# A nanobody interface with a prophage transcriptional regulator

The target is a prophage transcriptional regulator from Betaproteobacteria, possibly a single domain of it: MPHDEYVLVPRLAVKASAGNGKLVWQVDEKGQRQAFRKAWLERLGMKPEYAATIVADGMSMAPRIEDGDSLVVNYKEHTIASGKVYVFTFAYELFIKRLYRGTDAVRVVSDNPDKSRYPDWQIPAERLNDLTVIARVVAVSGAI

The starting binder is a nanobody (VHH) of 112 residues: EVQLVESGGGLVQAGGSLRLSCVASGITLSSKLMAWYRQPPGNERDWVATINGGYAFYADSVKGRFTVSRDNAKNTLYLQMNSLEPEDTATYYCWDMKRAIWGQGTLVTVSS

Here is the predicted structure of the unmutated complex.
Amino acid sequence: MPHDEYVLVPRLAVKASAGNGKLVWQVDEKGQRQAFRKAWLERLGMKPEYAATIVADGMSMAPRIEDGDSLVVNYKEHTIASGKVYVFTFAYELFIKRLYRGTDAVRVVSDNPDKSRYPDWQIPAERLNDLTVIARVVAVSGAI
Amino acid sequence: EVQLVESGGGLVQAGGSLRLSCVASGITLSSKLMAWYRQPPGNERDWVATINGGYAFYADSVKGRFTVSRDNAKNTLYLQMNSLEPEDTATYYCWDMKRAIWGQGTLVTVSS
Repeated sequence: MPHDEYVLVPRLAVKASAGNGKLVWQVDEKGQRQAFRKAWLERLGMKPEYAATIVADGMSMAPRIEDGDSLVVNYKEHTIASGKVYVFTFAYELFIKRLYRGTDAVRVVSDNPDKSRYPDWQIPAERLNDLTVIARVVAVSGAI
Repeated sequence: EVQLVESGGGLVQAGGSLRLSCVASGITLSSKLMAWYRQPPGNERDWVATINGGYAFYADSVKGRFTVSRDNAKNTLYLQMNSLEPEDTATYYCWDMKRAIWGQGTLVTVSS
């Protein structure tokens, strides 16, 4: 413990705005926290103070991310790098999906191989104002 | 428990019009991100249109001919299809995009 520095990582809280129903989010500094080794977070390529956690909902990103898994996210990373997994809102709905930035659209990919249930879809350029990237997912933990 | 049921498909002549319905049970459609897809015979499902609580947007192949709307009191999503062409022949599906819930589909056949 004295030689292994830990950080307490807060939850990323997401809720509907009272005024217009848009989703708002914030880091919950006073709520439940989860301990991680500082060195481990740094090996994931982020400053430990940028880390937060969120719980996955549903199976669209299975098998790597399953319902109820705890996700470690970088909530200061808002630029889409193609092939990375993001927490984002689109049209007042919250998603956790793999994003690909194209020339005239953002392609939204569910990692679940059942493409009949979880097809790829796109956010066309004229609708990108409805897209807000909240965080990049960098790690996952969950029961097996 | 959650179901989407499409109806209103059938046989129609080219140039004609048809309105599809998607009735939801087990969820409230109000403000949800919903889509219409279609699957032409022997092909994969293609995106047709998306609607949220404020607006809709469309695939280029259907812009100006198709309109998505929602009746929240009836918990029903509509697809109004005008100026139908044989290439519009497909099974049409509604989809809850967040929850990945599909309807069973309704067949539209456009004869020339």

The site comprises the target's strand residues Phe90, Tyr92, Glu93, Phe95, Trp121 and Pro124, neighbouring loops at Ala91 and Ser116 to Asp120, and a helical edge bearing Arg127 and Asp130. Numbering is sequential along each chain rather than by an antibody scheme. All structures and binding effects here are computed, not measured, and may be mistaken. Each mutant is built on, and compared with, the best design so far, called the template.

## CDR3 and the target's strands

The first change is M97Y, in CDR3, where the binder's Met97 rests against target Trp121. In the presence of M97Y, predicted binding appears enhanced, and the mutant becomes the template. Tyr97 keeps the contact with target Trp121 and also reaches target Phe95. Its broad ring probably covers this aromatic surface better than methionine does.

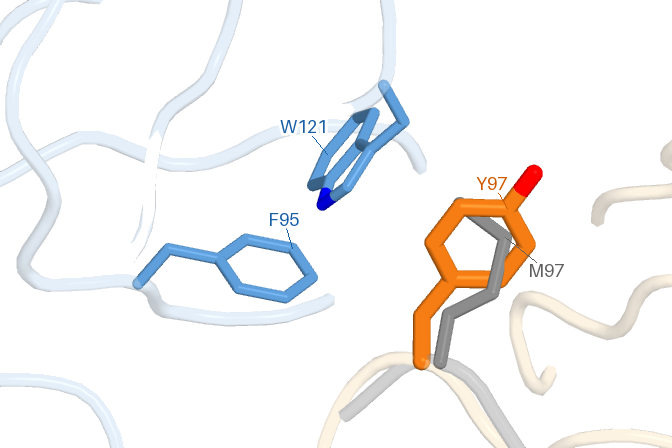
M97Y beside target Phe95 and Trp121, with the old side chain in gray, the new one in orange and target residues in blue. Here and below, any dashes link polar atoms that lie close in one sampled model; a bond that most other predictions lack is treated as absent in the text.

## CDR1, CDR2 and the helical edge

In S31G+K32E+Y55L, the binder's Ser31 and Lys32 only graze target Ala91 and Glu93, respectively, while its Tyr55 lies against target Arg127 and hydrogen-bonds to Asp130. The prediction classes this set as strongly affinity-reducing. No reliable binding arrangement emerges. Placing a glutamate near target Glu93 may cause repulsion, but the three changes cannot be separated.

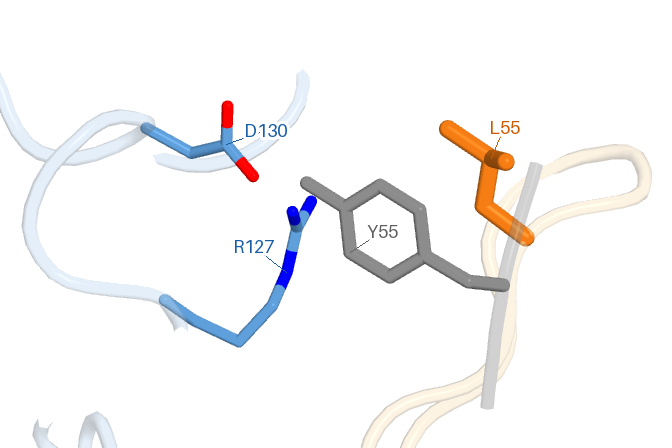
Y55L with target Arg127 and Asp130.

L33K+Y55Q+F57V replaces the same tyrosine, along with the binder's Leu33, which touches target Phe90 and Phe95, and its Phe57, which touches target Pro124 and Arg127. In this mutant, predicted recognition is far poorer than in the template. The complex is too uncertain to read. A charge among aromatic rings and a smaller side chain at binder position 57 are both plausible liabilities.

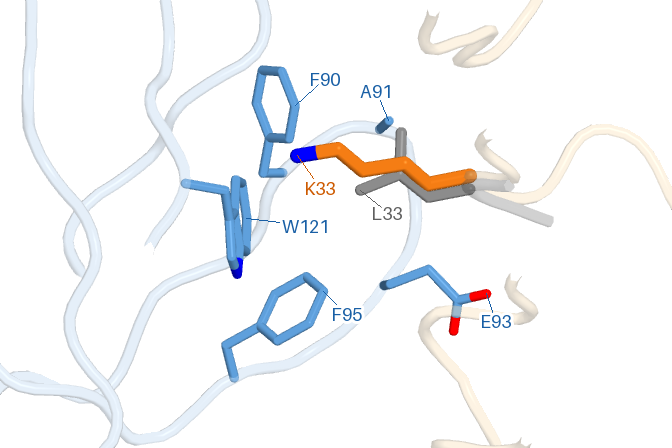
L33K laid onto the template's pose, with target Phe90, Ala91, Glu93, Phe95 and Trp121.

N52L alters a CDR2 asparagine that contacts target Ala91. With N52L present, modelled binding appears essentially unaffected, and the change is not kept. Leu52 extends the contact to target Phe90 and Asp130, while the binder's Asp96 now lies near target Glu93. The like charges may offset the added packing.

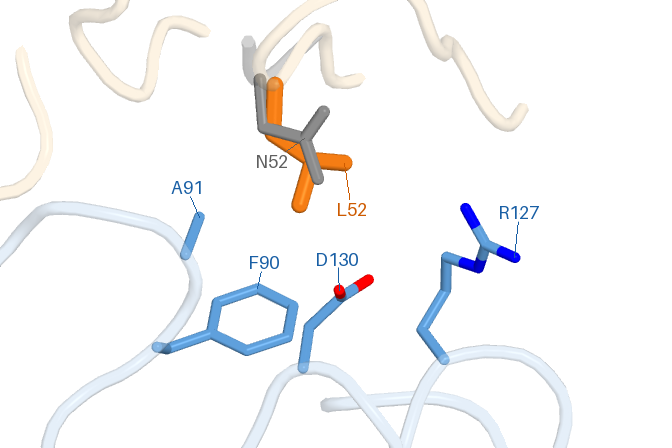
N52L with target Phe90, Ala91, Arg127 and Asp130.

N52L+G53N+Y55V repeats that change, adds a side chain at the binder's Gly53, which has no steady contact, and removes its Tyr55 from target Arg127 and Asp130. The combination is predicted to be affinity-enhancing and becomes the template. Leu52 packs as it did alone, Asn53 lies against and hydrogen-bonds to target Tyr92, and Val55 just brushes target Arg127. Since N52L alone is neutral, the gain seems to need one or both of its partners. The hydrogen bond to target Asp130 appears dispensable.

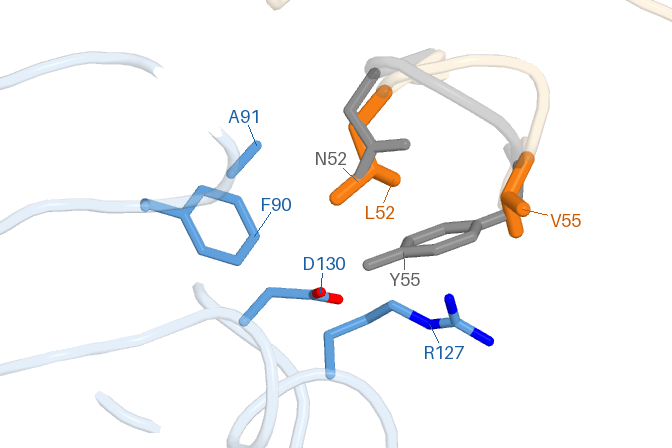
N52L and Y55V with target Phe90, Ala91, Arg127 and Asp130.

## Around target Phe95 and Trp121

L33M+Y97F+K98D changes two loops together. The binder's Leu33 contacts target Phe90 and Phe95 and makes a backbone hydrogen bond to Glu93. Its Tyr97 touches target Phe95 and Trp121, and its Lys98 lies along target Glu93 and Leu94, bonding to the latter's backbone. Predicted recognition improves over the template, which this mutant replaces.

The nanobody shifts on the target. Met33 now spans target Phe95 and Trp121, Phe97 stays on Trp121, and Asp98 has no steady partner. Elsewhere, binder Lys32 forms a salt bridge with target Glu93, binder Tyr37 hydrogen-bonds to the backbone of target Asp120, and binder Trp47 meets target Trp121. CDR2 gives up packing against target Tyr92 and Asp130, and binder Phe57 leaves target Arg127. The benefit may lie in this reseating as a whole.

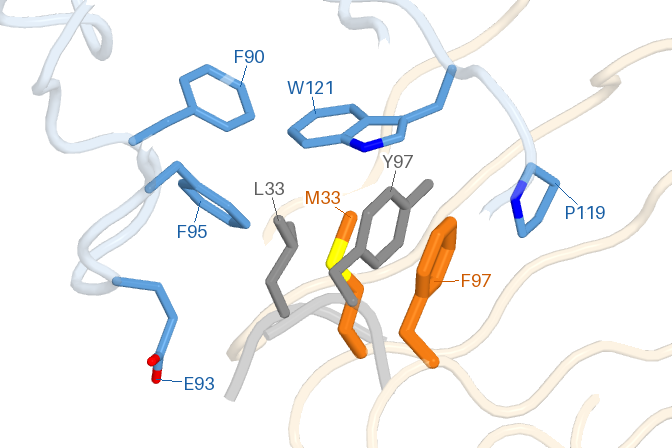
L33M and Y97F with target Phe90, Glu93, Phe95, Pro119 and Trp121.

M33F+L52W+Y58W enlarges three binder residues. Met33 lies on target Phe95 and Trp121, Leu52 now sits among target Phe90, Ala91, Glu93 and Phe95, and Tyr58 skims target Pro124. With these changes, computed binding appears greatly diminished. No dependable complex is obtained, perhaps because rigid rings crowd spaces already filled by smaller side chains.

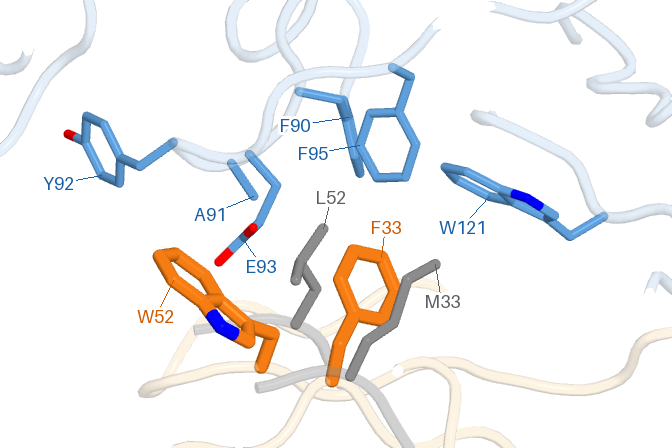
L52W and M33F with target Phe90, Ala91, Tyr92, Glu93, Phe95 and Trp121.

L52W+A56K+W95E replaces the same leucine, the binder's Ala56, whose backbone hydrogen-bonds to target Arg127, and its Trp95, which rests on target Arg117 and Pro119. The predicted effect is sharply affinity-reducing. Again the binder finds no convincing position. Trp52 is common to both mutants and is therefore suspect, although lysine near target Arg127 or the loss of the binder's Trp95 ring could also matter.

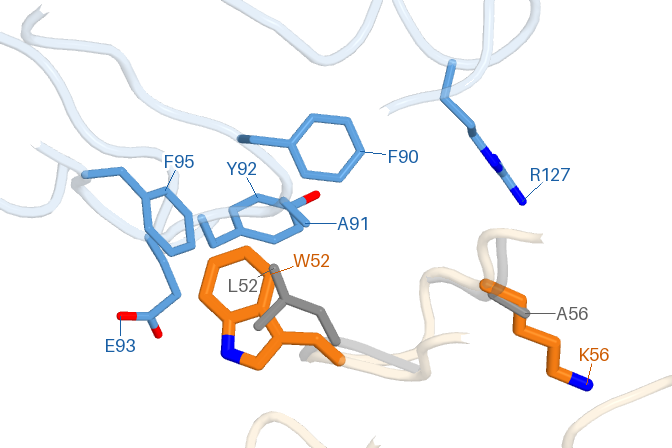
L52W and A56K laid onto the template's pose, with target Phe90, Ala91, Tyr92, Glu93, Phe95 and Arg127.

## Target Glu93 and the loop before Trp121

In the template, the binder's Asn53 now hydrogen-bonds to target Glu93 and the backbone of Ala91, while its Asp98 and Arg99 have no steady contacts. N53R+D98S+R99N changes all three, and predicted recognition is much poorer. Arg53 packs against target Tyr92 and forms a salt bridge with Glu93, while Ser98 and Asn99 stay unengaged. Binder Phe57 regains target Arg127, but binder Lys32 loses its salt bridge and binder Leu52 leaves target Phe95. The new ion pair may simply displace the old one at a cost in packing.

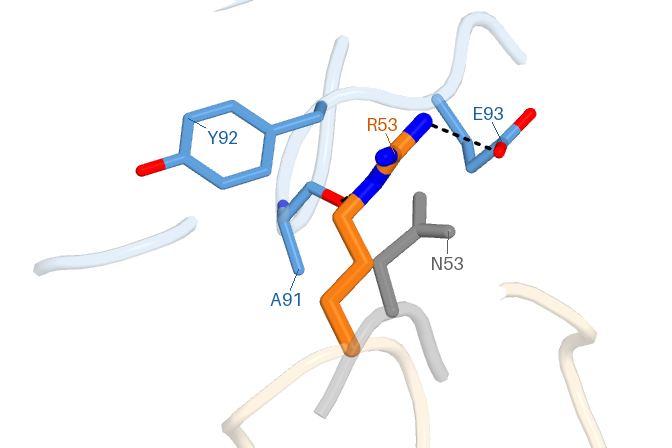
N53R with target Ala91, Tyr92 and Glu93.

F97M returns methionine to the binder position whose ring touches target Trp121. In its presence, predicted binding appears diminished. Met97 makes no steady contact, and binder Ala100 replaces binder Trp95 against target Arg117. As with M97Y, a ring seems to reach this surface better than a flexible chain.

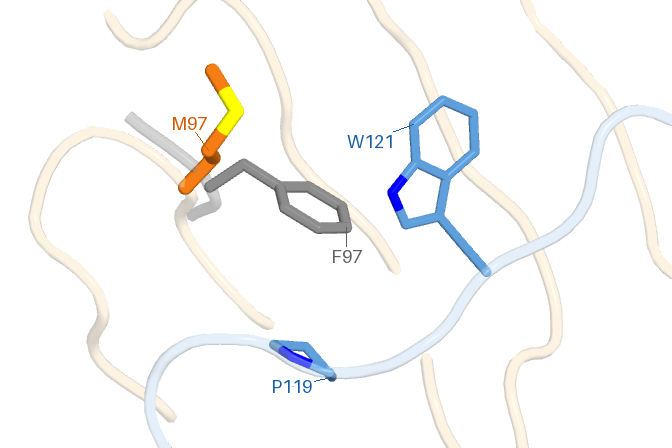
F97M with target Pro119 and Trp121.

N53V substitutes the binder asparagine that bonds to target Ala91 and Glu93. This change is predicted to be strongly affinity-reducing. No trustworthy pose results. Valine cannot make those side-chain hydrogen bonds, and its branching may also strain a loop position that originally held glycine.

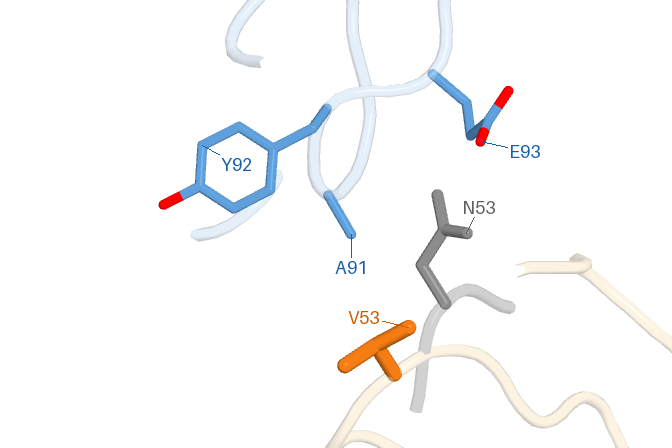
N53V with target Ala91, Tyr92 and Glu93.

Y58N+W95Y+F97Y alters three binder rings: Tyr58 at the edge of target Pro124, Trp95 on target Arg117 and Pro119, and Phe97 on target Trp121. Predicted recognition is about equal to that of the template, which is retained. Tyr95 keeps target Pro119 and hydrogen-bonds to the backbone of Arg117, Tyr97 keeps target Trp121, and Asn58 stays peripheral. Exchanging one ring for another apparently preserves the essential packing.

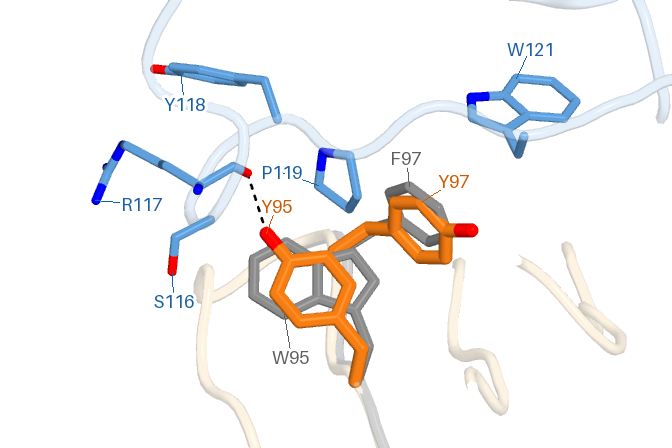
W95Y and F97Y with target Ser116, Arg117, Tyr118, Pro119 and Trp121.

## Binder positions 33, 52 and 97

M33Y+L52N+N53G puts a ring in place of the binder's Met33, which spans target Phe95 and Trp121. It also restores the original CDR2 residues where Leu52 and Asn53 engage the target around Ala91 and Glu93. With this combination, modelled binding appears much diminished. The nanobody docks differently, with Tyr33 on target Pro119 and neither Asn52 nor Gly53 in steady contact. Added bulk and lost CDR2 contacts may both contribute.

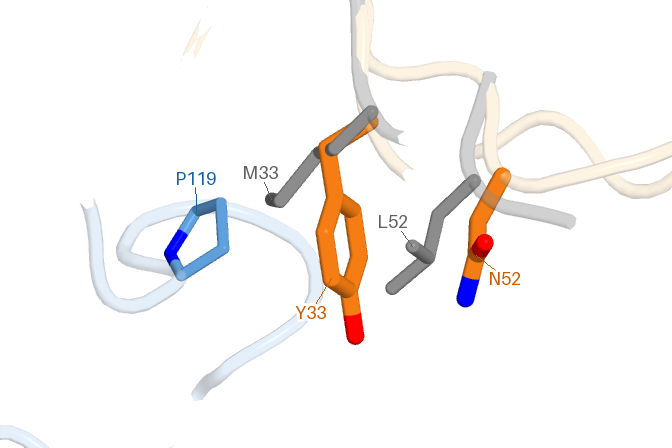
L52N and M33Y with target Pro119, the template binder laid onto the mutant's pose.

L52N+Y58S+F97R removes the binder's Leu52 from target Phe90, Ala91, Glu93 and Phe95, its Tyr58 from the edge of target Pro124, and its Phe97 from target Trp121. The set is predicted to be roughly affinity-neutral and is not adopted. Asn52 touches target Ala91 and hydrogen-bonds to Glu93, Arg97 forms a salt bridge with that glutamate, and Ser58 remains marginal. Binder Lys32 and Asn53 lose their bonds to target Glu93, while binder Asn53 and Val55 pick up target Tyr92. The new contacts may compensate for the missing ring.

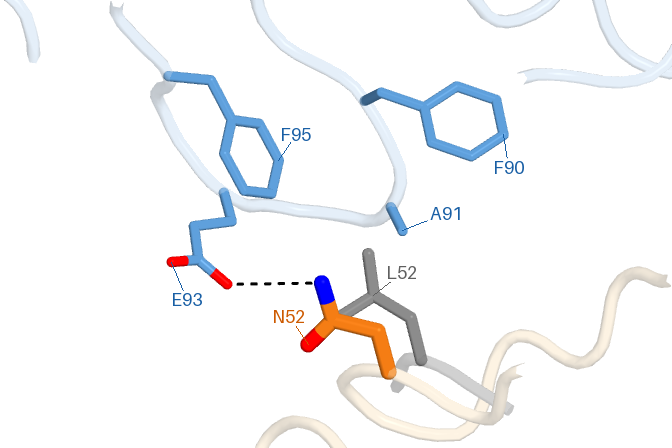
L52N with target Phe90, Ala91, Glu93 and Phe95.

F97L places leucine where the binder's Phe97 meets target Trp121. Predicted recognition is far poorer than in the template. Leu97 holds no steady contact, binder Met33 loses target Phe95, and binder Trp95 loses target Arg117. Leucine seems to offer neither a ring's reach nor arginine's alternative salt bridge, so hydrophobicity alone is probably insufficient.

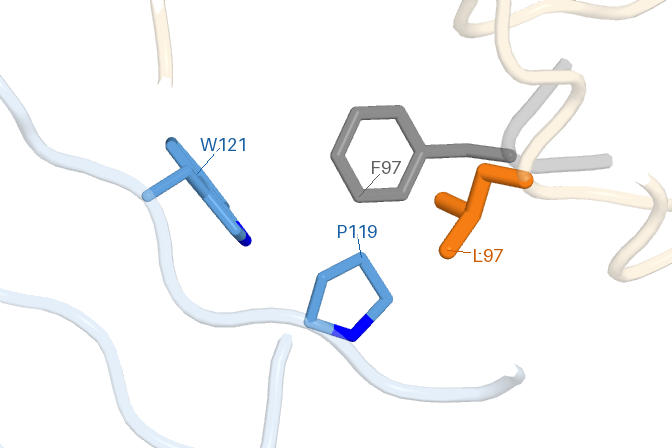
F97L with target Pro119 and Trp121.

## The whole interface

The best design carries L33M+N52L+G53N+Y55V+M97F+K98D. It has a confidently modelled interface and is predicted to bind far better than the starting nanobody.

Its sequence is: EVQLVESGGGLVQAGGSLRLSCVASGITLSSKMMAWYRQPPGNERDWVATILNGVAFYADSVKGRFTVSRDNAKNTLYLQMNSLEPEDTATYYCWDFDRAIWGQGTLVTVSS

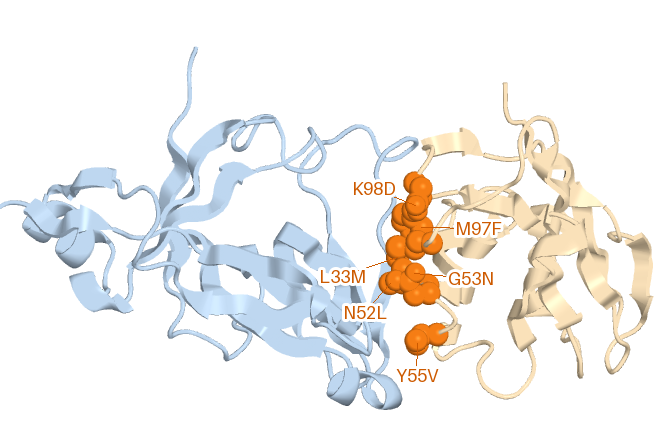
The final complex, with the target in pale blue, the binder in pale orange and side chains that differ from the start as orange spheres.

The predictions favor a binder that covers the target's Phe90, Phe95 and Trp121 with well-fitted nonpolar side chains. Met33 and Leu52 do this alongside the binder's Trp47 and Phe57, though asparagine can serve at 52. Binder position 97 suits phenylalanine or tyrosine against target Trp121, with arginine tolerated in one combination. An aromatic residue at binder position 95 covers target Pro119.

Target Glu93 is best met by polar partners, here the binder's Lys32 and Asn53. The binder's framework adds hydrogen bonds from Tyr37 and Trp102 to the target backbone, and a salt bridge from Lys63 to target Glu126. Binder position 58 appears permissive.

The clearest things to avoid, by these predictions, are valine at binder position 53 and leucine or methionine at 97. Tryptophan at 52, a ring or lysine at 33, glutamate at 32 and arginine at 53 also warrant caution, although each appears only in company with other changes.